# Fitting a nanobody to a cyclophilin-like fold

How can a binder grip a surface that offers aromatic rings in one place and little more than backbone in another? This site, on a cyclophilin-like fold protein from Sutterella wadsworthensis, mixes hydrophobic and charged side chains with a glycine-rich loop. Burying the hydrophobic groups is generally favorable, but covering polar ones costs them their water.

The target sequence is: MQIELNASAAAENFAKRLPMKVVWEDFGKLERIARLSERLEVGRDPVVKSPVRGTFAYYVPWGNLCLFRIGGNAPSRDLVELGTVDETALQAVIQSGGREVELRTR

The starting nanobody is: QVQLVESGGGLVQPGGRLRLSCAASGFTFSMYVMQWYRQSPGTERELVAAIGNDGDITDYGDSVKGRFTISRDNAKTTVYLEMNSLKPEDTATYYCSAYRDREFYWGRGTQVTVSS

Predicted starting complex, target first:
Amino acid sequence: MQIELNASAAAENFAKRLPMKVVWEDFGKLERIARLSERLEVGRDPVVKSPVRGTFAYYVPWGNLCLFRIGGNAPSRDLVELGTVDETALQAVIQSGGREVELRTR
Amino acid sequence: QVQLVESGGGLVQPGGRLRLSCAASGFTFSMYVMQWYRQSPGTERELVAAIGNDGDITDYGDSVKGRFTISRDNAKTTVYLEMNSLKPEDTATYYCSAYRDREFYWGRGTQVTVSS
């Protein structure tokens, strides 16, 4: 699936690991999450203040990627925005079940 | 102490309407995603609807899309579920939930029964 990464240091560090294969799982039907085998170096990246459907982020305390199905979380220091995906990519992740999905930019 | 108190459940005939309310206290309501879940005996808890903290972003379970509407009033710290065209399959205990930062708060639930 294609990801539109932002210009943050966290997104830059994430891009160095692409392409990668991840297994997504549901979190409260609000997000699809995937654990990273190695933690991401995040630096002083922007806090996700109002994530929307398709916001792609990293949750620091659990070391996982998040893909938001619905936004509305208030700002959190623990959530680092990496970029976005379009609706086609989001639906592919929502419907992926326990199958591996390959992540890539553009 | 976080409290979520659901109301508005009851018995209704198929094709009927109900409006559920969930009064919230003990947390900063406007910072949370609010949700309705439902559960019938012997089944998993199912997401019905969710609404973002500012009210502009909504999502619905496939089985209720087009029939149910979630809304919120941050000034009254209340979330609503307008339920139209009710079917026997909608019979369940409906739970209000608040979500932020990997934490869920749950109400005690209100029973909705759709029966002829």

Each chain is numbered sequentially, without an antibody numbering scheme, and every swap is in the binder. All structures here are predictions, and every binding outcome is deduced from them without any measurement.

## The binding loops and the aromatic patch

The first design carries G52R+R100P+F104L, and computed binding goes down relative to the start. The swaps put a long cation in CDR2, and a rigid proline and a smaller hydrophobic side chain in CDR3. Neither this design nor the start docks convincingly, so contacts cannot explain the difference.

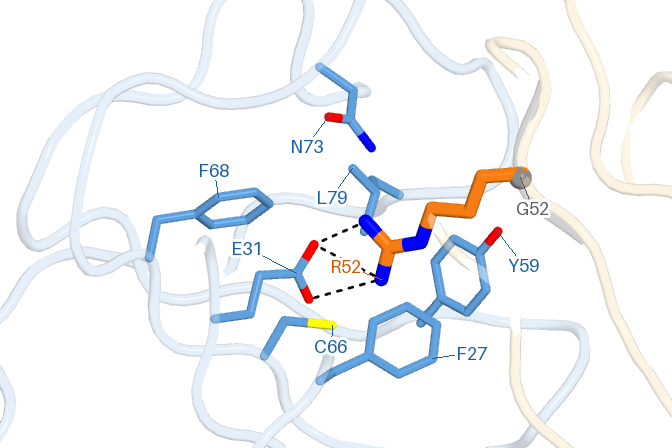
G52R is shown near target Phe27, Glu31 and Tyr59, with the old binder laid onto the new pose, the old side chain gray, the new one orange and target residues blue. The close-ups each come from a single predicted structure, whose polar contacts are dashed; a bond that most other predictions lack is treated as absent in the text.

With Y99L in CDR3, computed binding goes up sharply. Where the tyrosine version had no reliable placement, the binder now settles with Leu99 against target Phe27. A compact, nonpolar leucine probably fits beside that ring more easily than a long, hydroxyl-tipped tyrosine. This becomes the best design so far.

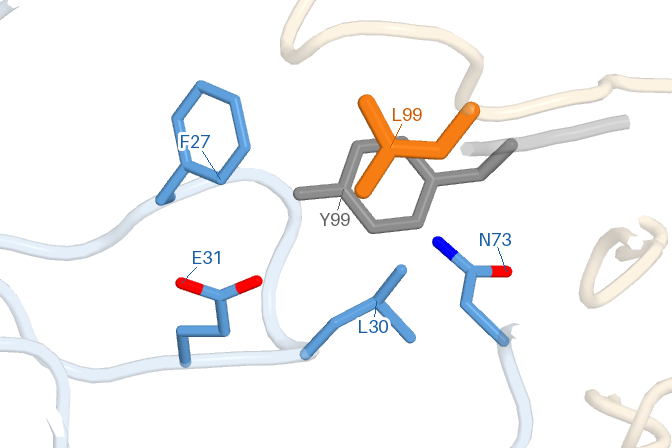
Y99L is shown with target Phe27, Leu30, Glu31 and Asn73.

## CDR1 and its neighbors at the glycine-rich loop

V33I+I57V sends computed binding down. In CDR1, Val33 lay against target Asn73 and hydrogen-bonded to it through its own backbone; Ile33 keeps only the packing. In CDR2, Ile57 grazed target Val52 and Gly72, whereas Val57 rests on Gly72. Binder Asn53 also loses its backbone-to-backbone hydrogen bond with Gly72. The lost bonds may explain the decline, and neither swap is kept.

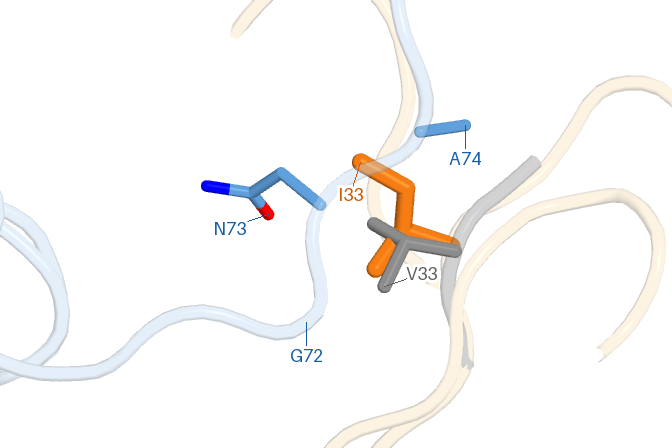
V33I is shown with target Gly72, Asn73 and Ala74, the old binder laid onto the new pose.

Computed binding goes down steeply with G55E+E103K. Neither position, in CDR2 and CDR3 respectively, touches the target consistently before or after. Yet Val33 loses its hydrogen bond to target Asn73, and Leu99 leaves target Phe27. Removing a flexible glycine or reversing a charge could disturb the loops indirectly, but the pair cannot be separated here.

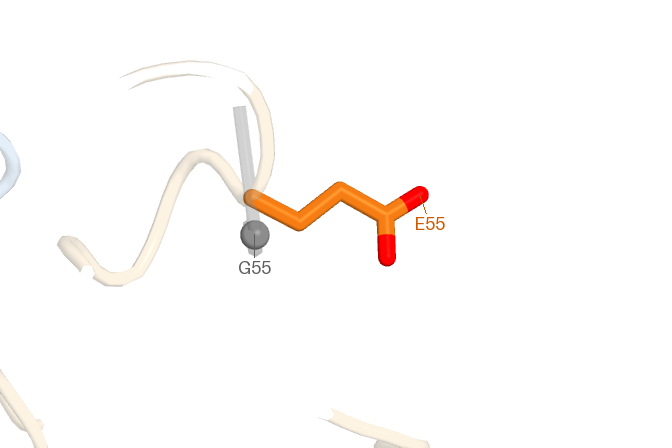
G55E is shown, with no target residue close enough to draw.

Next comes V33I alone, and computed binding goes down. Ile33 only brushes target Gly72 and Asn73, the valine's hydrogen bond is gone, and binder Asn53 again loses its backbone bond to Gly72. In this setting, an extra methylene seems enough to disturb the approach to the target loop.

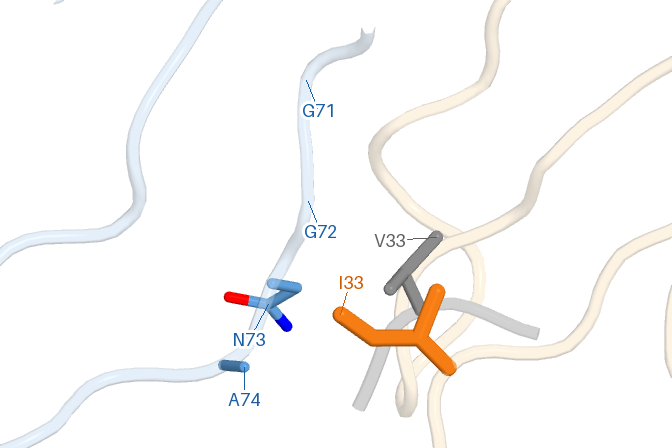
V33I is shown with target Gly71, Gly72, Asn73 and Ala74.

For V33I+D59G, computed binding goes down a long way. Val33 had held target Asn73, and Asp59 in CDR2 had leaned on target Ile70, but the variant has no dependable pose. The fall exceeds that of V33I alone, suggesting that removing the Asp59 side chain adds to the cost in this background.

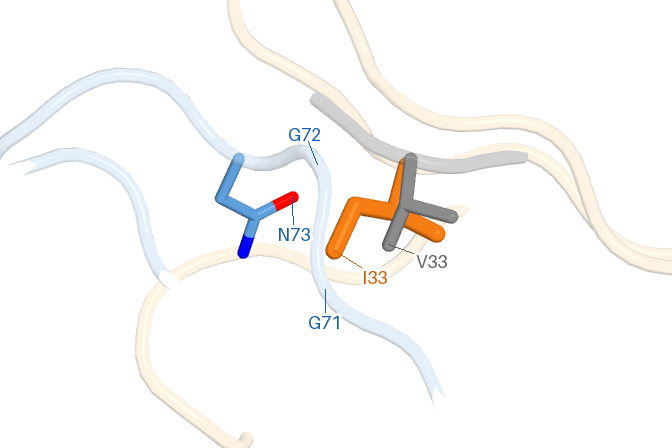
V33I is shown with target Gly71, Gly72 and Asn73, the variant laid onto the earlier design's pose.

Y32R+V33Y+R102D also takes computed binding far down, leaving no credible docking. In CDR1, Tyr32 had skimmed target Asn73 and Val33 had bonded to it. In CDR3, Arg102 had lain against target Phe27, Tyr59 and Trp62 while forming a salt bridge with target Glu31. Aspartate lacks that reach and would repel the glutamate, although the CDR1 swaps may share the blame.

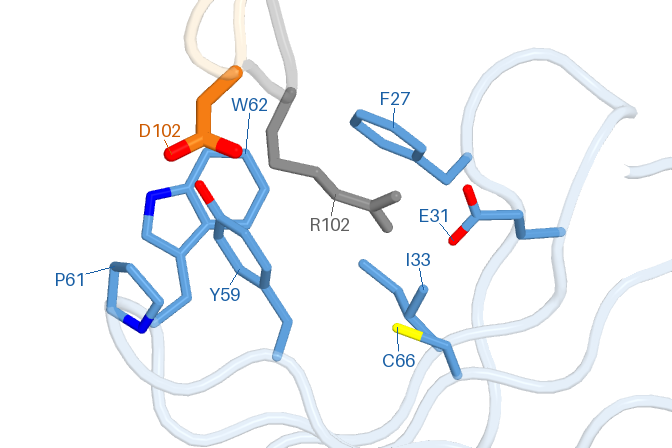
R102D is shown with target Phe27, Glu31, Tyr59 and Trp62, the variant laid onto the earlier design's pose.

Under V33I+M34L, computed binding goes down. Ile33 packs against target Gly72 and Asn73 but lacks the valine's hydrogen bond. Its CDR1 neighbor at 34 makes no lasting target contact as methionine or leucine. Framework Tyr37 gains contact with target Gly28, apparently too little to compensate, so the Y99L design remains the best so far.

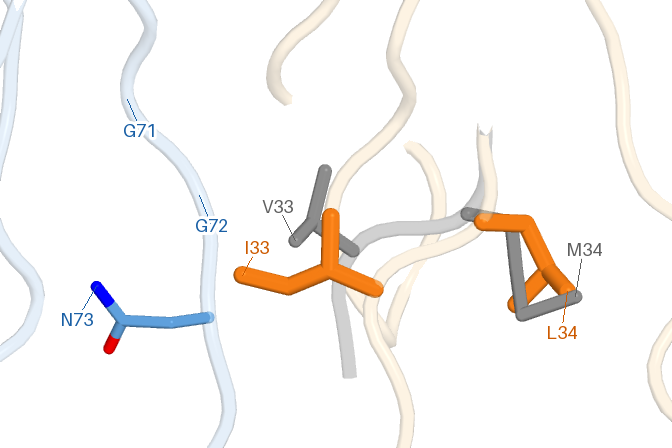
V33I and M34L are shown with target Gly71, Gly72 and Asn73.

The design with V33I+M34L+N53I sees computed binding go up. Ile33 again touches target Asn73 without the hydrogen bond, and Leu34 stays out of contact. In CDR2, Ile53 retains the backbone bond and packing that Asn53 had with target Gly72, and extends onto Asn73 and Ala74.

Elsewhere, binder Ile57 reaches target Gly71, and binder Asp101 hydrogen-bonds to target Ser76, though close to the like-charged target Asp78. Binder Ala50 and Phe104 lose contact with target Ile70 and Gly28, respectively. Only N53I separates this design from the previous one, so it earns the credit in this background, probably by covering more of the loop. All three swaps carry forward.

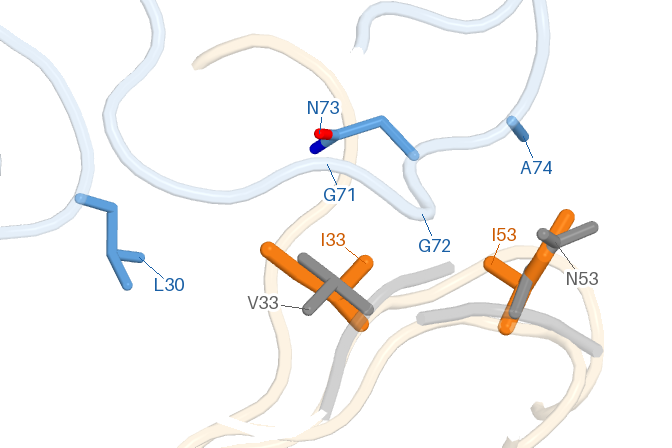
N53I and V33I are shown with target Leu30, Gly71, Gly72, Asn73 and Ala74.

## CDR2 and CDR3 around Ile70 and Phe27

I57V leaves computed binding essentially level. Valine lies against target Ile70 and Gly71 just as isoleucine did, so the extra carbon appears dispensable. The best design so far keeps Ile57.

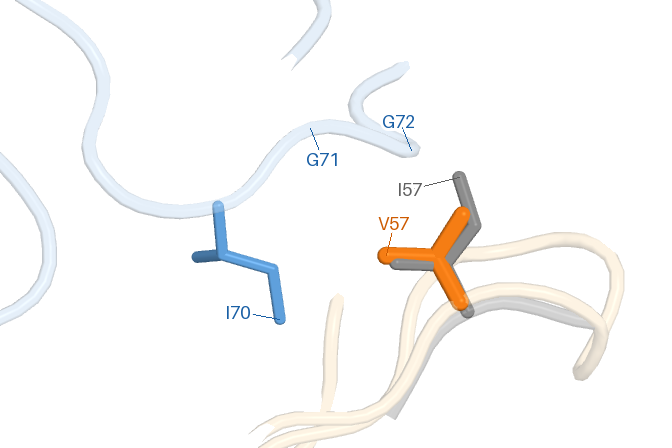
I57V is shown with target Ile70, Gly71 and Gly72.

When the swap is F104M, computed binding goes down. Phe104 in CDR3 packed against target Phe27, and methionine touches both that ring and Gly28. Binder Ile33 also gains target Leu30 and Gly72, while binder Tyr37 gains target Lys29. More contacts need not mean a better fit: a rigid aromatic ring may simply suit Phe27 better than a flexible chain.

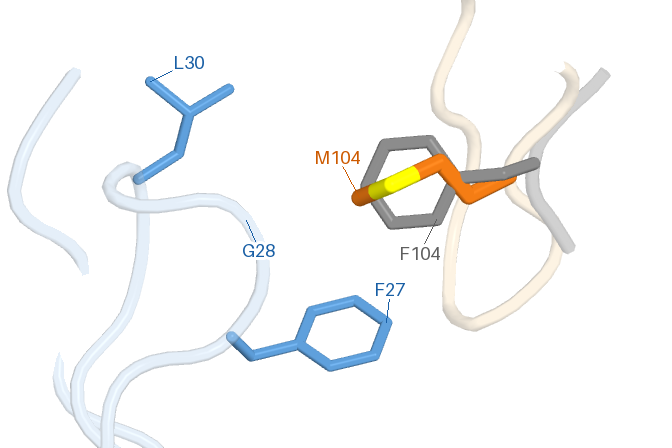
F104M is shown with target Phe27, Gly28 and Leu30.

Computed binding goes up with D54S. Neither aspartate nor serine at this CDR2 position holds a steady target contact, and binder Ile53 and Ile57 actually lose packing on target Gly72 and Gly71, respectively. The contacts do not explain the gain, though removing a charge might help the loop. Ser54 joins the best design so far.

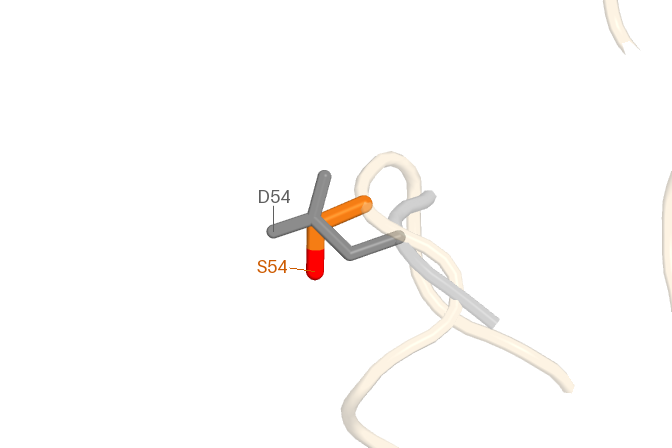
D54S is shown, with no target residue near enough to draw.

With I57V+D59A, computed binding holds roughly steady. Position 57 trades target Ile70 for Gly72, while Ala59 packs against Ile70 as Asp59 did. The carboxylate thus seems unnecessary for that contact. Neither swap is adopted.

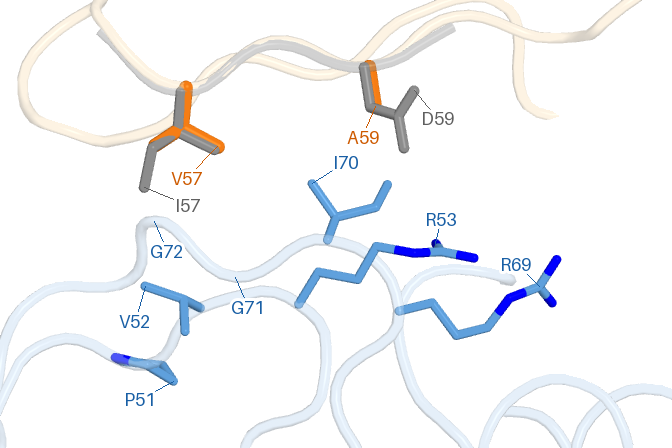
I57V and D59A are shown with target Val52, Arg53, Ile70, Gly71 and Gly72.

For I57V+D59G, computed binding goes up. Val57 spans target Ile70 and Gly72, where Ile57 met only Ile70, and Gly59 merely grazes the Ile70 that aspartate pressed against. The previous design differs only by having alanine at 59, which points to glycine, perhaps because it leaves room for the loop to settle. D59G accompanied a steep fall earlier, so its value evidently depends on its neighbors. Both swaps are kept.

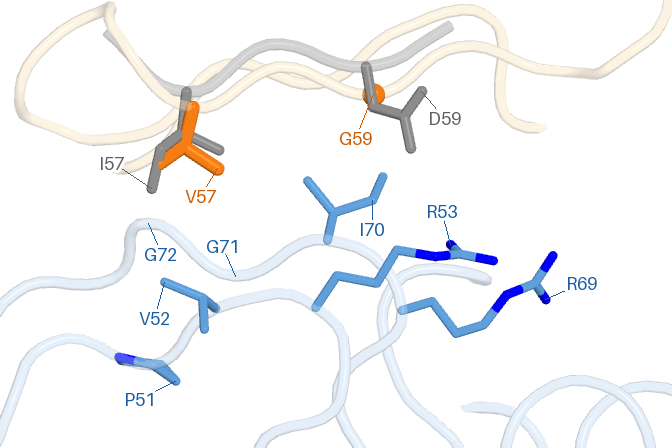
I57V and D59G are shown with target Val52, Arg53, Ile70, Gly71 and Gly72.

## Side chains facing Glu31 and the Ile70–Ala74 stretch

R102M drives computed binding down heavily. Arginine had bridged to target Glu31 while lying against target Phe27, Tyr59 and Trp62; with methionine, the binder has no trustworthy pose. Methionine is long and can pack against rings, but carries no charge. This single swap suggests that the patch needs arginine's flat, positive tip.

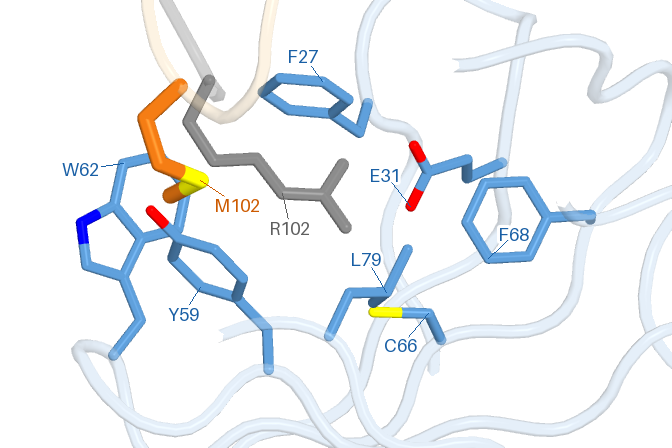
R102M is shown with target Phe27, Glu31, Tyr59 and Trp62, the variant laid onto the earlier design's pose.

After I33L+I53G+G59A, computed binding goes down substantially. Position 33 shifts from target Asn73 to Gly72. Gly53 only skims Gly72, without isoleucine's backbone bond or its cover of Asn73 and Ala74. Ala59 grazes target Ile70 as glycine did, but binder Ala50 and Val57 leave Ile70, and framework Leu47 leaves target Lys29. Stripping the side chain from 53 is a plausible cause, though not an isolated one.

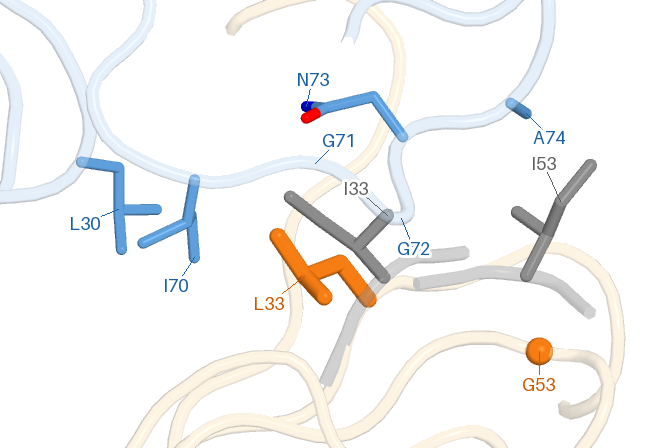
I33L and I53G are shown with target Leu30, Ile70, Gly72, Asn73 and Ala74.

I53R+G59D+L99Y brings computed binding far down, despite new polar contacts. Binder Arg53 keeps isoleucine's interactions and adds packing on target Gly72 and hydrogen bonds to the backbone of Gly72 and Asn73. Asp59 replaces glycine's light touch on target Ile70 with a salt bridge to the target's own Arg53. Tyr99 keeps leucine's contact with target Phe27, reaches Leu30 and hydrogen-bonds to Glu31.

Binder Asp101 also bonds to target Ser76, near Asp78, while binder Ala50 leaves target Ile70 and Val57 leaves target Gly72. The new bonds may not repay the cost of shedding water and making room. Two of these swaps undo earlier gains, so the arginine cannot be judged alone.

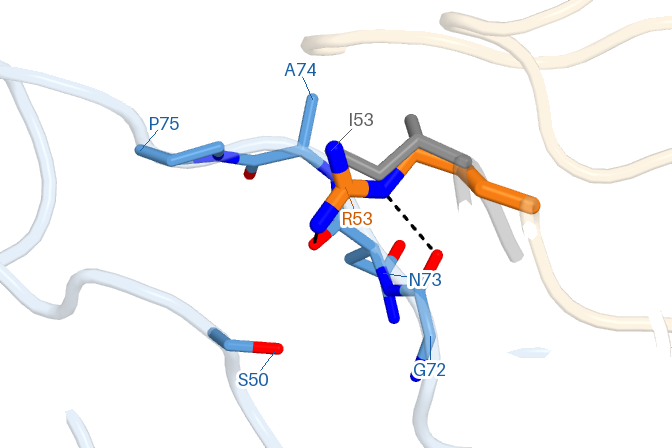
I53R is shown with target Ser50, Gly72, Asn73, Ala74 and Pro75.

With G59I, computed binding goes down by a wide margin and the binder shifts on the target. Ile59 only brushes target Leu30 and the Ile70 that glycine grazed. Binder Ile33, Tyr37 and Ala50 lose their packing on target Asn73, Gly28 and Ile70, respectively. A bulky, branched side chain here probably levers the binder out of position.

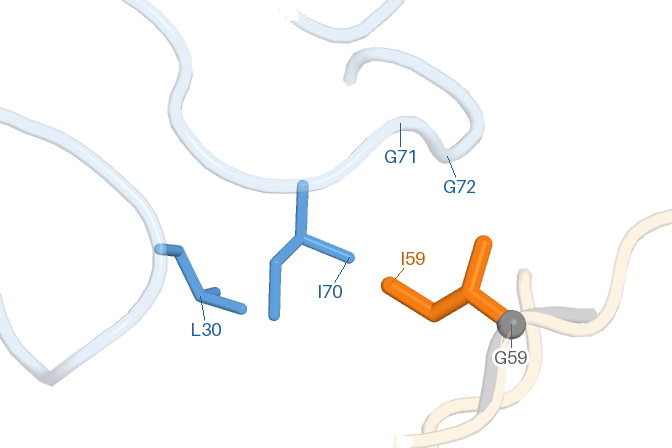
G59I is shown with target Leu30, Ile70, Gly71 and Gly72, the old binder laid onto the new pose.

## The whole interface

The best design overall carries V33I+M34L+N53I+D54S+I57V+D59G+Y99L. Its computed binding is far above that of the start, and its interface is confidently predicted.

Its sequence is: QVQLVESGGGLVQPGGRLRLSCAASGFTFSMYILQWYRQSPGTERELVAAIGISGDVTGYGDSVKGRFTISRDNAKTTVYLEMNSLKPEDTATYYCSALRDREFYWGRGTQVTVSS

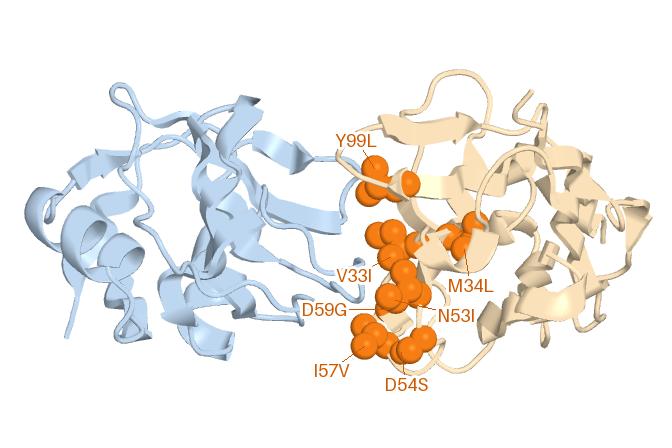
The whole final complex is shown with the target pale blue, the binder pale orange and side chains that differ from the start as orange spheres.

At the aromatic patch, the predictions favor arginine at binder position 102, pairing with target Glu31 amid Phe27, Tyr59 and Trp62. Compact Leu99 and aromatic Phe104 complete the packing on Phe27. Alongside, binder Gln35, Leu47 and Phe104 meet target Leu30, and binder Tyr37 hydrogen-bonds to the backbone of target Gly28. Positions 35, 37 and 47 were never varied, so their preferences are untested.

Along the glycine-rich loop, the predictions favor isoleucine at binder position 53, which bonds backbone to backbone with target Gly72 and covers Asn73 and Ala74. Modest hydrophobic side chains at binder positions 50 and 57 rest on target Ile70. Once these neighbors are in place, glycine does best at 59, and serine is preferred to aspartate at 54. Binder Ile33 meets target Asn73, but was unfavorable alone and may be only a passenger.

The predictions argue against removing the charge at 102, adding bulk at 59, restoring tyrosine at 99 or giving up the ring at 104. They favor a close fit at both patches over extra contacts for their own sake.